Student: The target is a bacterial DUF7768 domain-containing protein.

Target sequence: MRKKVFICSPFRGDMEGNVRKAAAYSRMAVEEGHLPIAPHLLFPQFLNEGIEEERRLGIAMGMELLKGCDEVWVFGEATEGMAAEIAYATEQGKEIIFK

Starting nanobody, numbered sequentially along the chain: EVQLVESGGGLVQPGGSLRLSCAASGRTYRILLEAWYRQAPGKGRELVAGIVLDGYTYYADSVKGRFTISRDNAKNTLYLQMNSLRPEDTAVYYCAARAVPRTVKTVDVESLVYYWGQGTLVTVSS

Backbone model:
Amino acid sequence: MRKKVFICSPFRGDMEGNVRKAAAYSRMAVEEGHLPIAPHLLFPQFLNEGIEEERRLGIAMGMELLKGCDEVWVFGEATEGMAAEIAYATEQGKEIIFK
Amino acid sequence: EVQLVESGGGLVQPGGSLRLSCAASGRTYRILLEAWYRQAPGKGRELVAGIVLDGYTYYADSVKGRFTISRDNAKNTLYLQMNSLRPEDTAVYYCAARAVPRTVKTVDVESLVYYWGQGTLVTVSS
């Protein structure tokens, strides 16, 4: 089975640009033979970042996905949300790779 | 600098309850994740429960349904409500925090700082 790789990258701010970047980062994981898990490509399809409850749900579901991954790949400078994901990944014993 | 001070430990009978508190101080940091760990005699330190920025909580399997982690942001205090206590819950319980300096607008990975409290003893025995 393929390694599951959590794509840890910026989202807020330039959301459209950050979604495009997340897709490129996910493609890198595919090219290395891995299964990318990119919440920023998935959750905006059905969650509204502007609604606080939905933002918190997206964060929670992202952490659940991260727990199920084999590795975490970190792209760019860590935002506050990314820093929380890195902290959680460390507690869950995940290998963290800075790209 | 974040300082963490645990309290609320003690002796309790099996089936009883305790509430642990962890008061955090240090105004130059923003806490991203807080957790409770425990260490039983002769064993390694293990995760009990954690709470991540914006309220995502997670638990070790051995305590799910019995323990509840929470935070009072006004008091800057982390809690662990422990119900249905068992002898195997006997341990020193530690509060931990992962923090970033408040002066950082965009958090760098290098800015993450890890802090531990000194521990509070919980004994579950007849």
């Amino acid at each position: 089975m393929r390694k599951k790789v959590f794509i840890c990258s910026p989202f807020r701010g330039d959301m459209e640009g950050n979604v495009r970047k997340a897709a490129a980062y996910s493609r890198m994981a595919v090219e290395e033979g891995h299964l990318p898990i990119a919440p920023h490509l998935l959750f905006p399809q059905f969650l509204n970042e502007g609604i606080e409850e939905e933002r918190r749900l997206g964060i929670a579901m992202g952490m659940e996905l991260l727990k199920g991954c084999d590795e975490v790949w970190v792209f760019g400078e860590a935002t506050e949300g990314m820093a929380a994901e890195i902290a959680y990944a460390t507690e869950q014993g995940k290998e963290i790779i800075f790209k | 600098e974040v300082q963490l001070v645990e309290s609320g430990g003690g002796l309790v009978q099996p089936g009883g309850s305790l509430r642990l508190s962890c008061a955090a101080s240090g105004r130059t940091y923003r806490i991203l994740l807080e957790a409770w760990y425990r260490q039983a005699p002769g064993k390694g330190r293990e995760l009990v429960a954690g709470i991540v920025l914006d309220g995502y909580t997670y638990y070790a399997d051995s305590v799910k349904g019995r323990f509840t982690i929470s935070r009072d942001n006004a008091k800057n205090t982390l809690y662990l409500q422990m119900n249905s206590l068992r002898p195997e819950d006997t341990a020193v319980y530690y509060c931990a925090a992962r923090a970033v300096p408040r002066t950082v607008k965009t958090v760098d990975v290098e800015s993450l700082v890890y802090y531990w409290g000194q521990g509070t003893l919980v004994t579950v025995s007849s």

All structures and binding effects here are computed predictions, not measurements.

What happens with D to W at position 54 and Y to V at position 56, in the binder's CDR2?

Tutor: Computed binding goes down sharply, so the start remains our template. There, D54 forms a salt bridge with target R55 and touches I59, while Y56 covers target A60, M63, E64 and Y88. The variant has no reliable pose. Valine probably cannot cover that patch, but either edit could be responsible.

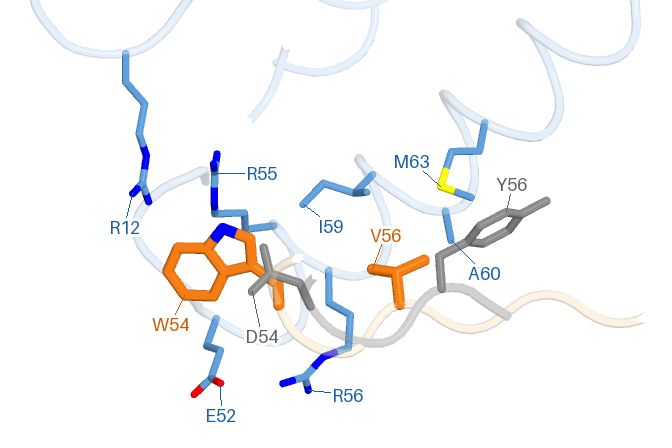
D to W at position 54 and Y to V at position 56 near target R55, I59 and M63, with old side chains gray, new ones orange and target residues blue. The close-ups each come from a single predicted structure, whose polar contacts are dashed; a bond that most other predictions lack is treated as absent in the text.

Student: What about L to I at position 53, in CDR2, with Y to R at position 114, in CDR3?

Tutor: That is a large predicted gain, and this variant becomes the template. Residue 53 moves from target E80 to A84. Where Y114 only grazes target T90, arginine forms a salt bridge with E91, although binder Y58 loses its hydrogen bond to that glutamate. Both nonpolar packing and charge pairing may contribute.

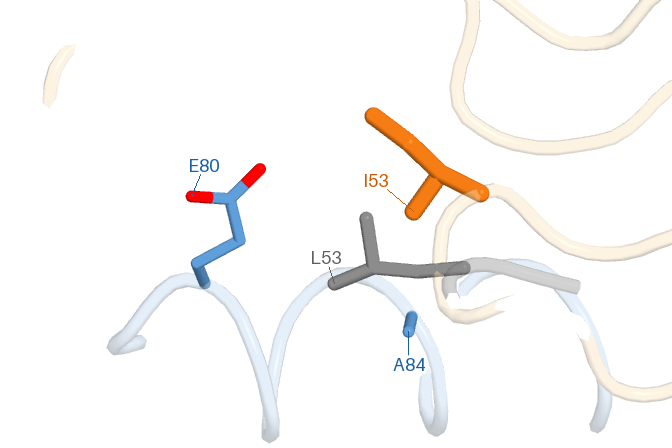
L to I at position 53, with target E80 and A84.

Student: And L to M at position 32 with L to K at position 33, in CDR1?

Tutor: The pair is expected to hurt badly. In the template, L32 rests on target A83 and A87, and L33 on A87, Y88 and E91. The variant cannot be placed with confidence. Lysine might seem suited to E91, but it would also bring charge against largely nonpolar surface.

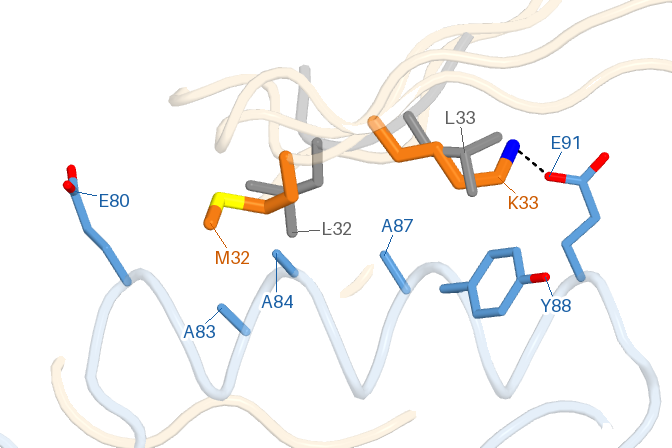
L to M at position 32 and L to K at position 33, by target A83, A87, Y88 and E91.

Student: How about D to I at position 108 and L to F at position 112, in CDR3?

Tutor: A large predicted loss, with no dependable pose. The template's D108 lies against target F98, and L112 against I86, A87 and T90. A rigid ring may fit poorly in leucine's place, though the edits are not separated.

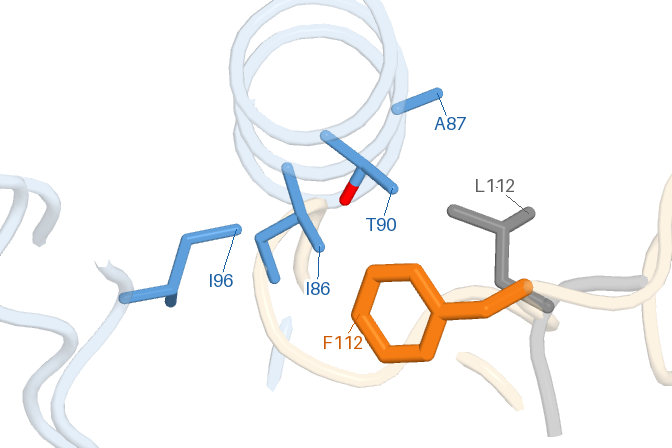
L to F at position 112, overlaid on the template's pose near target I86, A87 and T90.

Student: What of V to I at position 107 with D to T at position 108?

Tutor: Computed binding goes up, and both edits join the template. Residue 107 still touches target A83, while residue 108 now only skims target F98. Isoleucine's extra carbon or the removal of a charge beside an aromatic ring could help, but the contacts do not settle it.

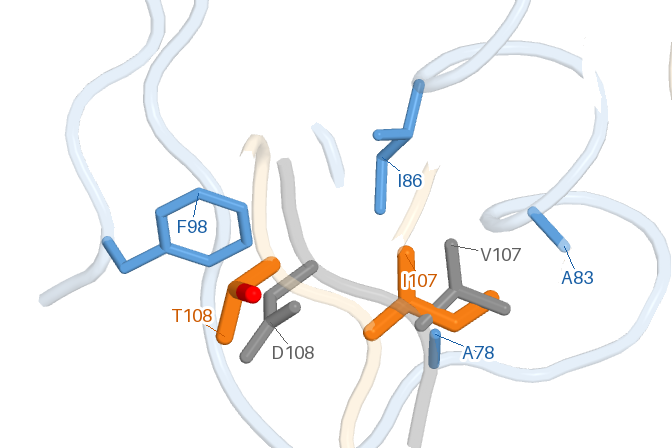
V to I at position 107 and D to T at position 108, with target A78, A83, I86 and F98.

Student: And A to H at position 35, in CDR1?

Tutor: This is predicted to impair binding severely. Alanine makes no lasting target contact, and the variant has no trustworthy pose, so contacts offer no explanation. Perhaps the larger ring crowds neighboring binder residues.

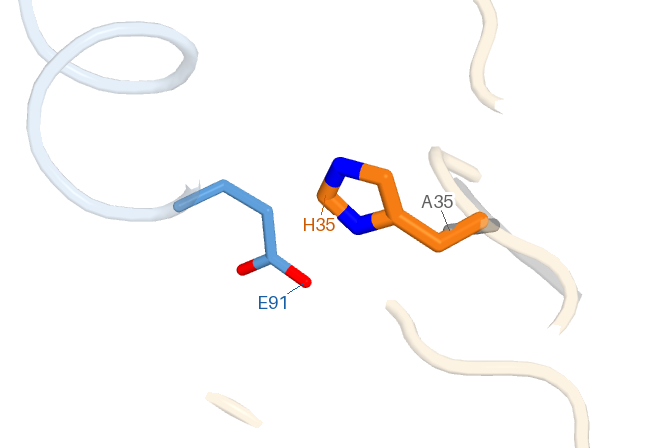
A to H at position 35, overlaid on the template's pose near target E91.

Student: What does Y to Q at position 56 do?

Tutor: It is expected to make a much weaker binder. Tyrosine lies across target A60, M63 and Y88, and with glutamine the pose becomes uncertain. This lone edit suggests that a flexible polar chain cannot replace the broad aromatic face.

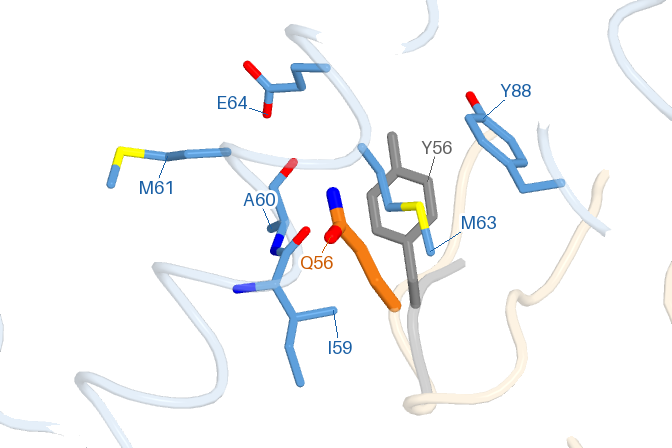
Y to Q at position 56, overlaid on the template's pose near target A60, M63 and Y88.

Student: And Y to A at position 58, also in CDR2?

Tutor: Computed binding drops steeply, and no convincing pose emerges. The template's Y58 leans on target Y88, a contact that alanine is probably too short to keep.

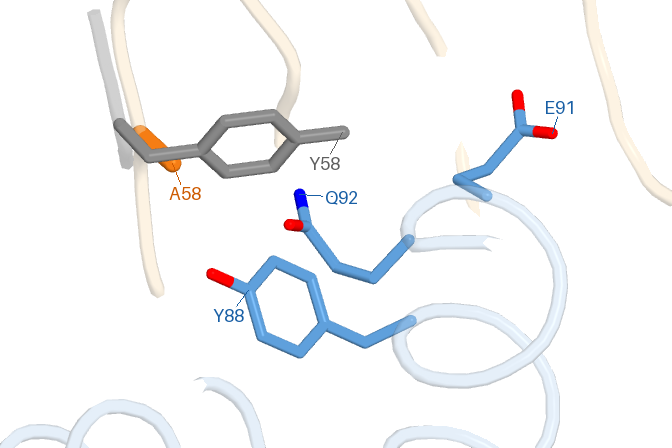
Y to A at position 58, with target Y88, E91 and Q92.

Student: What about E to M at position 34, in CDR1, with R to Y at position 114?

Tutor: Together they give a large predicted loss. Neither residue at 34 holds a target contact, while tyrosine at 114 trades the salt bridge with target E91 for a brush with T90. Binder Y58 gains contact with E91, but binder L33, D54 and L112 lose target Y88, A84 and I86, respectively. The missing charge pair is a plausible cause, though methionine could act indirectly.

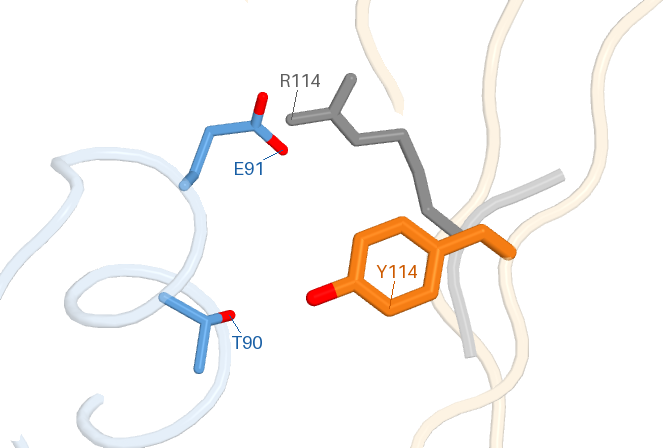
R to Y at position 114, with target T90 and E91.

Student: How do R to Y at position 30, in CDR1, and Y to Q at position 58 fare?

Tutor: They are expected to hurt considerably. Residue 30 exchanges its salt bridge with target E80 for a hydrogen bond and packing. Q58 still touches target Y88 and adds hydrogen bonds to Y88 and Q92. However, binder I53 and D54 leave target A84, and binder L112 leaves T90. The new hydrogen bonds apparently do not make up for what is lost.

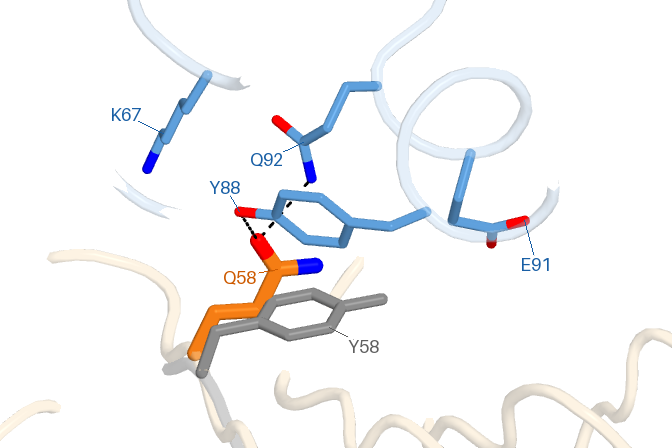
Y to Q at position 58, with target Y88 and Q92.

Student: And R to S at position 98, in CDR3, with L to F at position 112?

Tutor: Computed binding goes far down. Serine gives up arginine's salt bridge with target E91 and its contact with T90. F112 keeps target I86 and A87 but also loses T90. Binder Y58 and V109 gain contacts, yet binder L32 loses target A87, and I53 and D54 lose target A84. Phenylalanine at 112 is again suspect, but again has a partner edit.

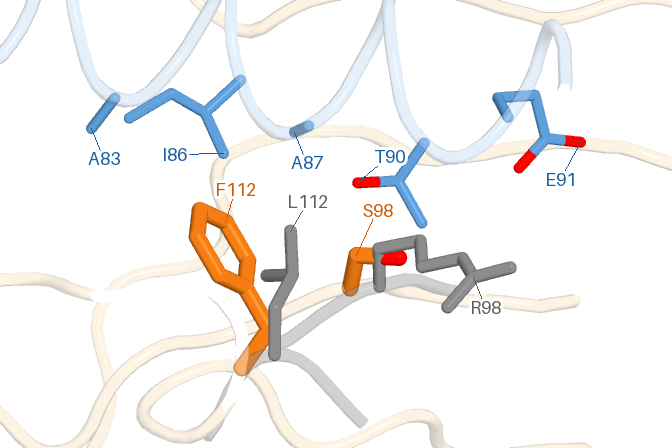
R to S at position 98 and L to F at position 112, by target I86, A87, T90 and E91.

Student: What happens with D to N at position 54?

Tutor: It is predicted to improve binding, and the template takes it on. Asparagine keeps the contact with target A84 and adds I59, while binder V52 gains target M63. A neutral amide of similar size probably suits these nonpolar neighbors better than a carboxylate.

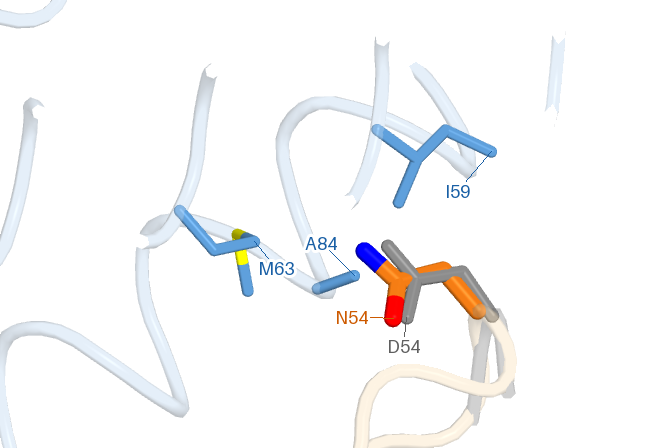
D to N at position 54, with target I59, M63 and A84.

Student: How about L to W at position 33 with R to Q at position 98?

Tutor: The predicted loss is large, and the pose is unresolved. Tryptophan may be too bulky for leucine's place against target A87, Y88 and E91, and neutral glutamine cannot keep arginine's salt bridge with E91. Either could account for it.

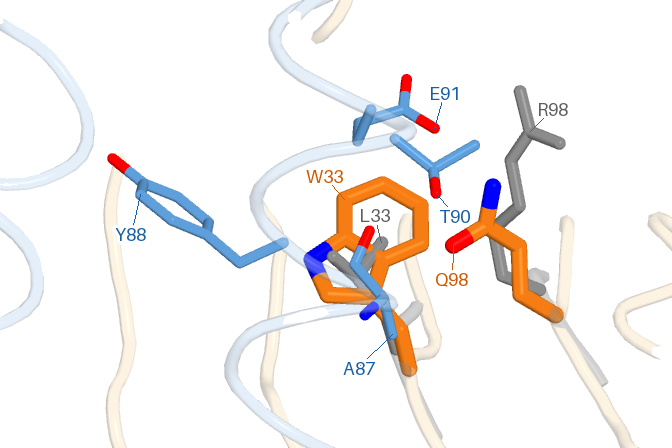
L to W at position 33 and R to Q at position 98, by target A87, Y88 and E91.

Student: And Y to H at position 56 with R to K at position 98?

Tutor: This variant is expected to be a weaker binder. The smaller histidine ring keeps target M63 and Y88 but loses A60. Lysine retains the salt bridge with target E91, lies against it and adds a hydrogen bond to T90, while binder L112 loses target A87.

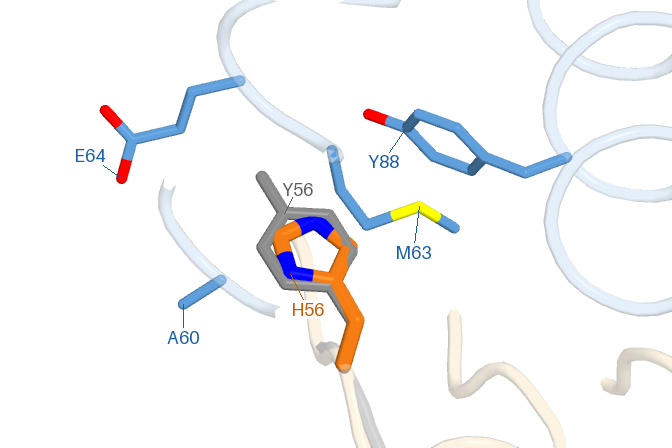
Y to H at position 56, with target A60, M63 and Y88.

Student: What does R to K at position 98 do alone?

Tutor: Computed binding is essentially unchanged, so the template keeps arginine. Lysine again pairs with target E91 and bonds to T90, and binder L112 again loses A87. Either positive side chain seems to serve, which points to histidine as the likely cause of the previous loss.

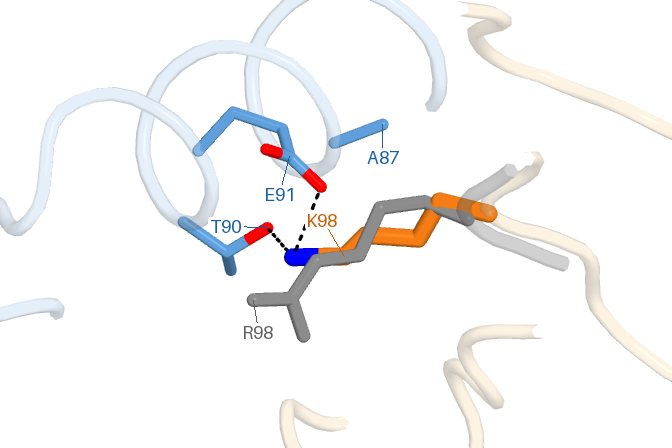
R to K at position 98, with target A87, T90 and E91.

Student: And N to E at position 54?

Tutor: That is predicted to impair binding greatly. Glutamate keeps target I59 and gains a salt bridge with R55 and a hydrogen bond to the G81 backbone. But it leaves target A84, and binder V52 loses M63. As with aspartate, negative charge here seems to cost nonpolar packing, and a salt bridge need not repay that.

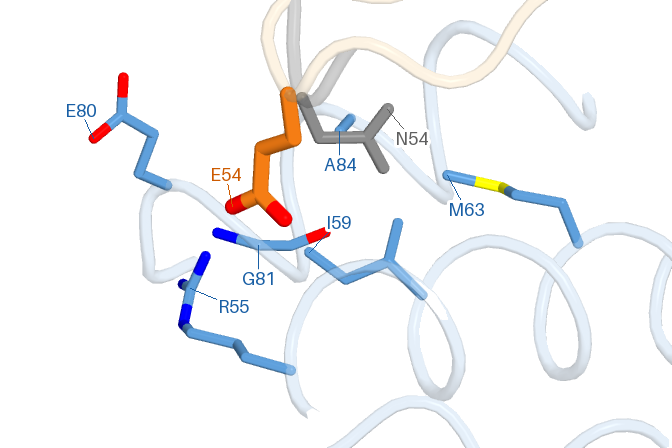
N to E at position 54, with target R55, I59, G81 and A84.

Student: What about V to A at position 52, in CDR2?

Tutor: A large predicted loss follows, with no reliable placement of the binder. Valine sits among target M63, A84 and Y88, so removing two methyl groups probably leaves a gap in that hydrophobic cluster.

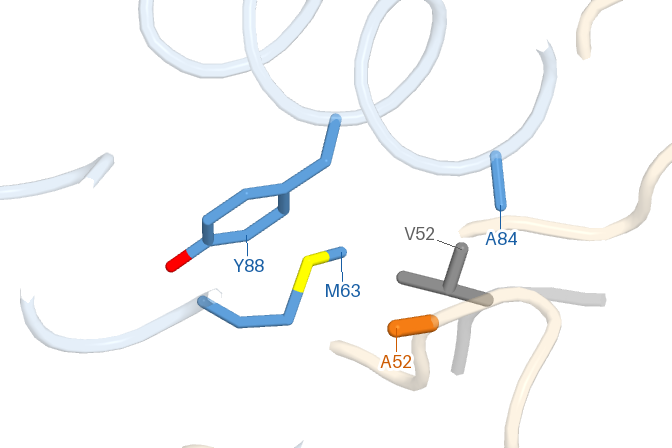
V to A at position 52, overlaid on the template's pose near target M63, A84 and Y88.

Student: And Y to R at position 56 with R to N at position 114?

Tutor: Computed binding falls heavily, and the pose is uncertain. The variant removes both the ring covering target A60, M63 and Y88 and a charge paired with target E91, so each edit may contribute.

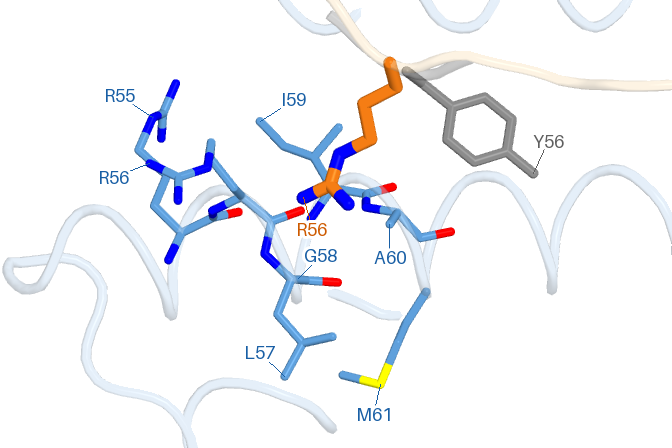
Y to R at position 56, overlaid on the template's pose near target I59 and A60.

Student: Which design ranks highest overall?

Tutor: The current template, a large predicted gain over the start with a confidently modelled interface. It carries L to I at position 53, D to N at position 54, V to I at position 107, D to T at position 108 and Y to R at position 114.

Its sequence: EVQLVESGGGLVQPGGSLRLSCAASGRTYRILLEAWYRQAPGKGRELVAGIVINGYTYYADSVKGRFTISRDNAKNTLYLQMNSLRPEDTAVYYCAARAVPRTVKTITVESLVRYWGQGTLVTVSS

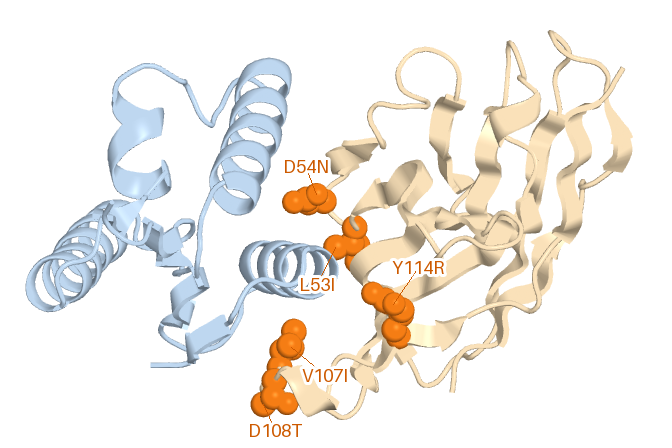
The final complex, with the target pale blue, the binder pale orange and side chains that differ from the start as orange spheres.

Student: What does this target want from a binder?

Tutor: The predictions favor close nonpolar packing on its helices, with positive charge beside its E91. In the binder's CDR2, that means valine at 52 and tyrosines at 56 and 58 around target M63 and Y88, with isoleucine at 53 and neutral asparagine at 54 against target A84. Binder leucines at 32, 33 and 112 and isoleucine at 107 cover the target helix from A83 to E91, while binder V109 reaches target I96. Target E91 takes a hydrogen bond from framework Y37 and salt bridges from arginine at 114 and arginine or lysine at 98.

They disfavor shrinking binder residue 52, replacing the tyrosines at 56 or 58, negative charge at 54 and histidine at 35. Bulk or charge at 33, phenylalanine at 112 and neutral residues at 98 or 114 also look unfavorable, though that evidence comes only from paired edits. Extra polar contacts are not expected to help when they displace much of the nonpolar packing.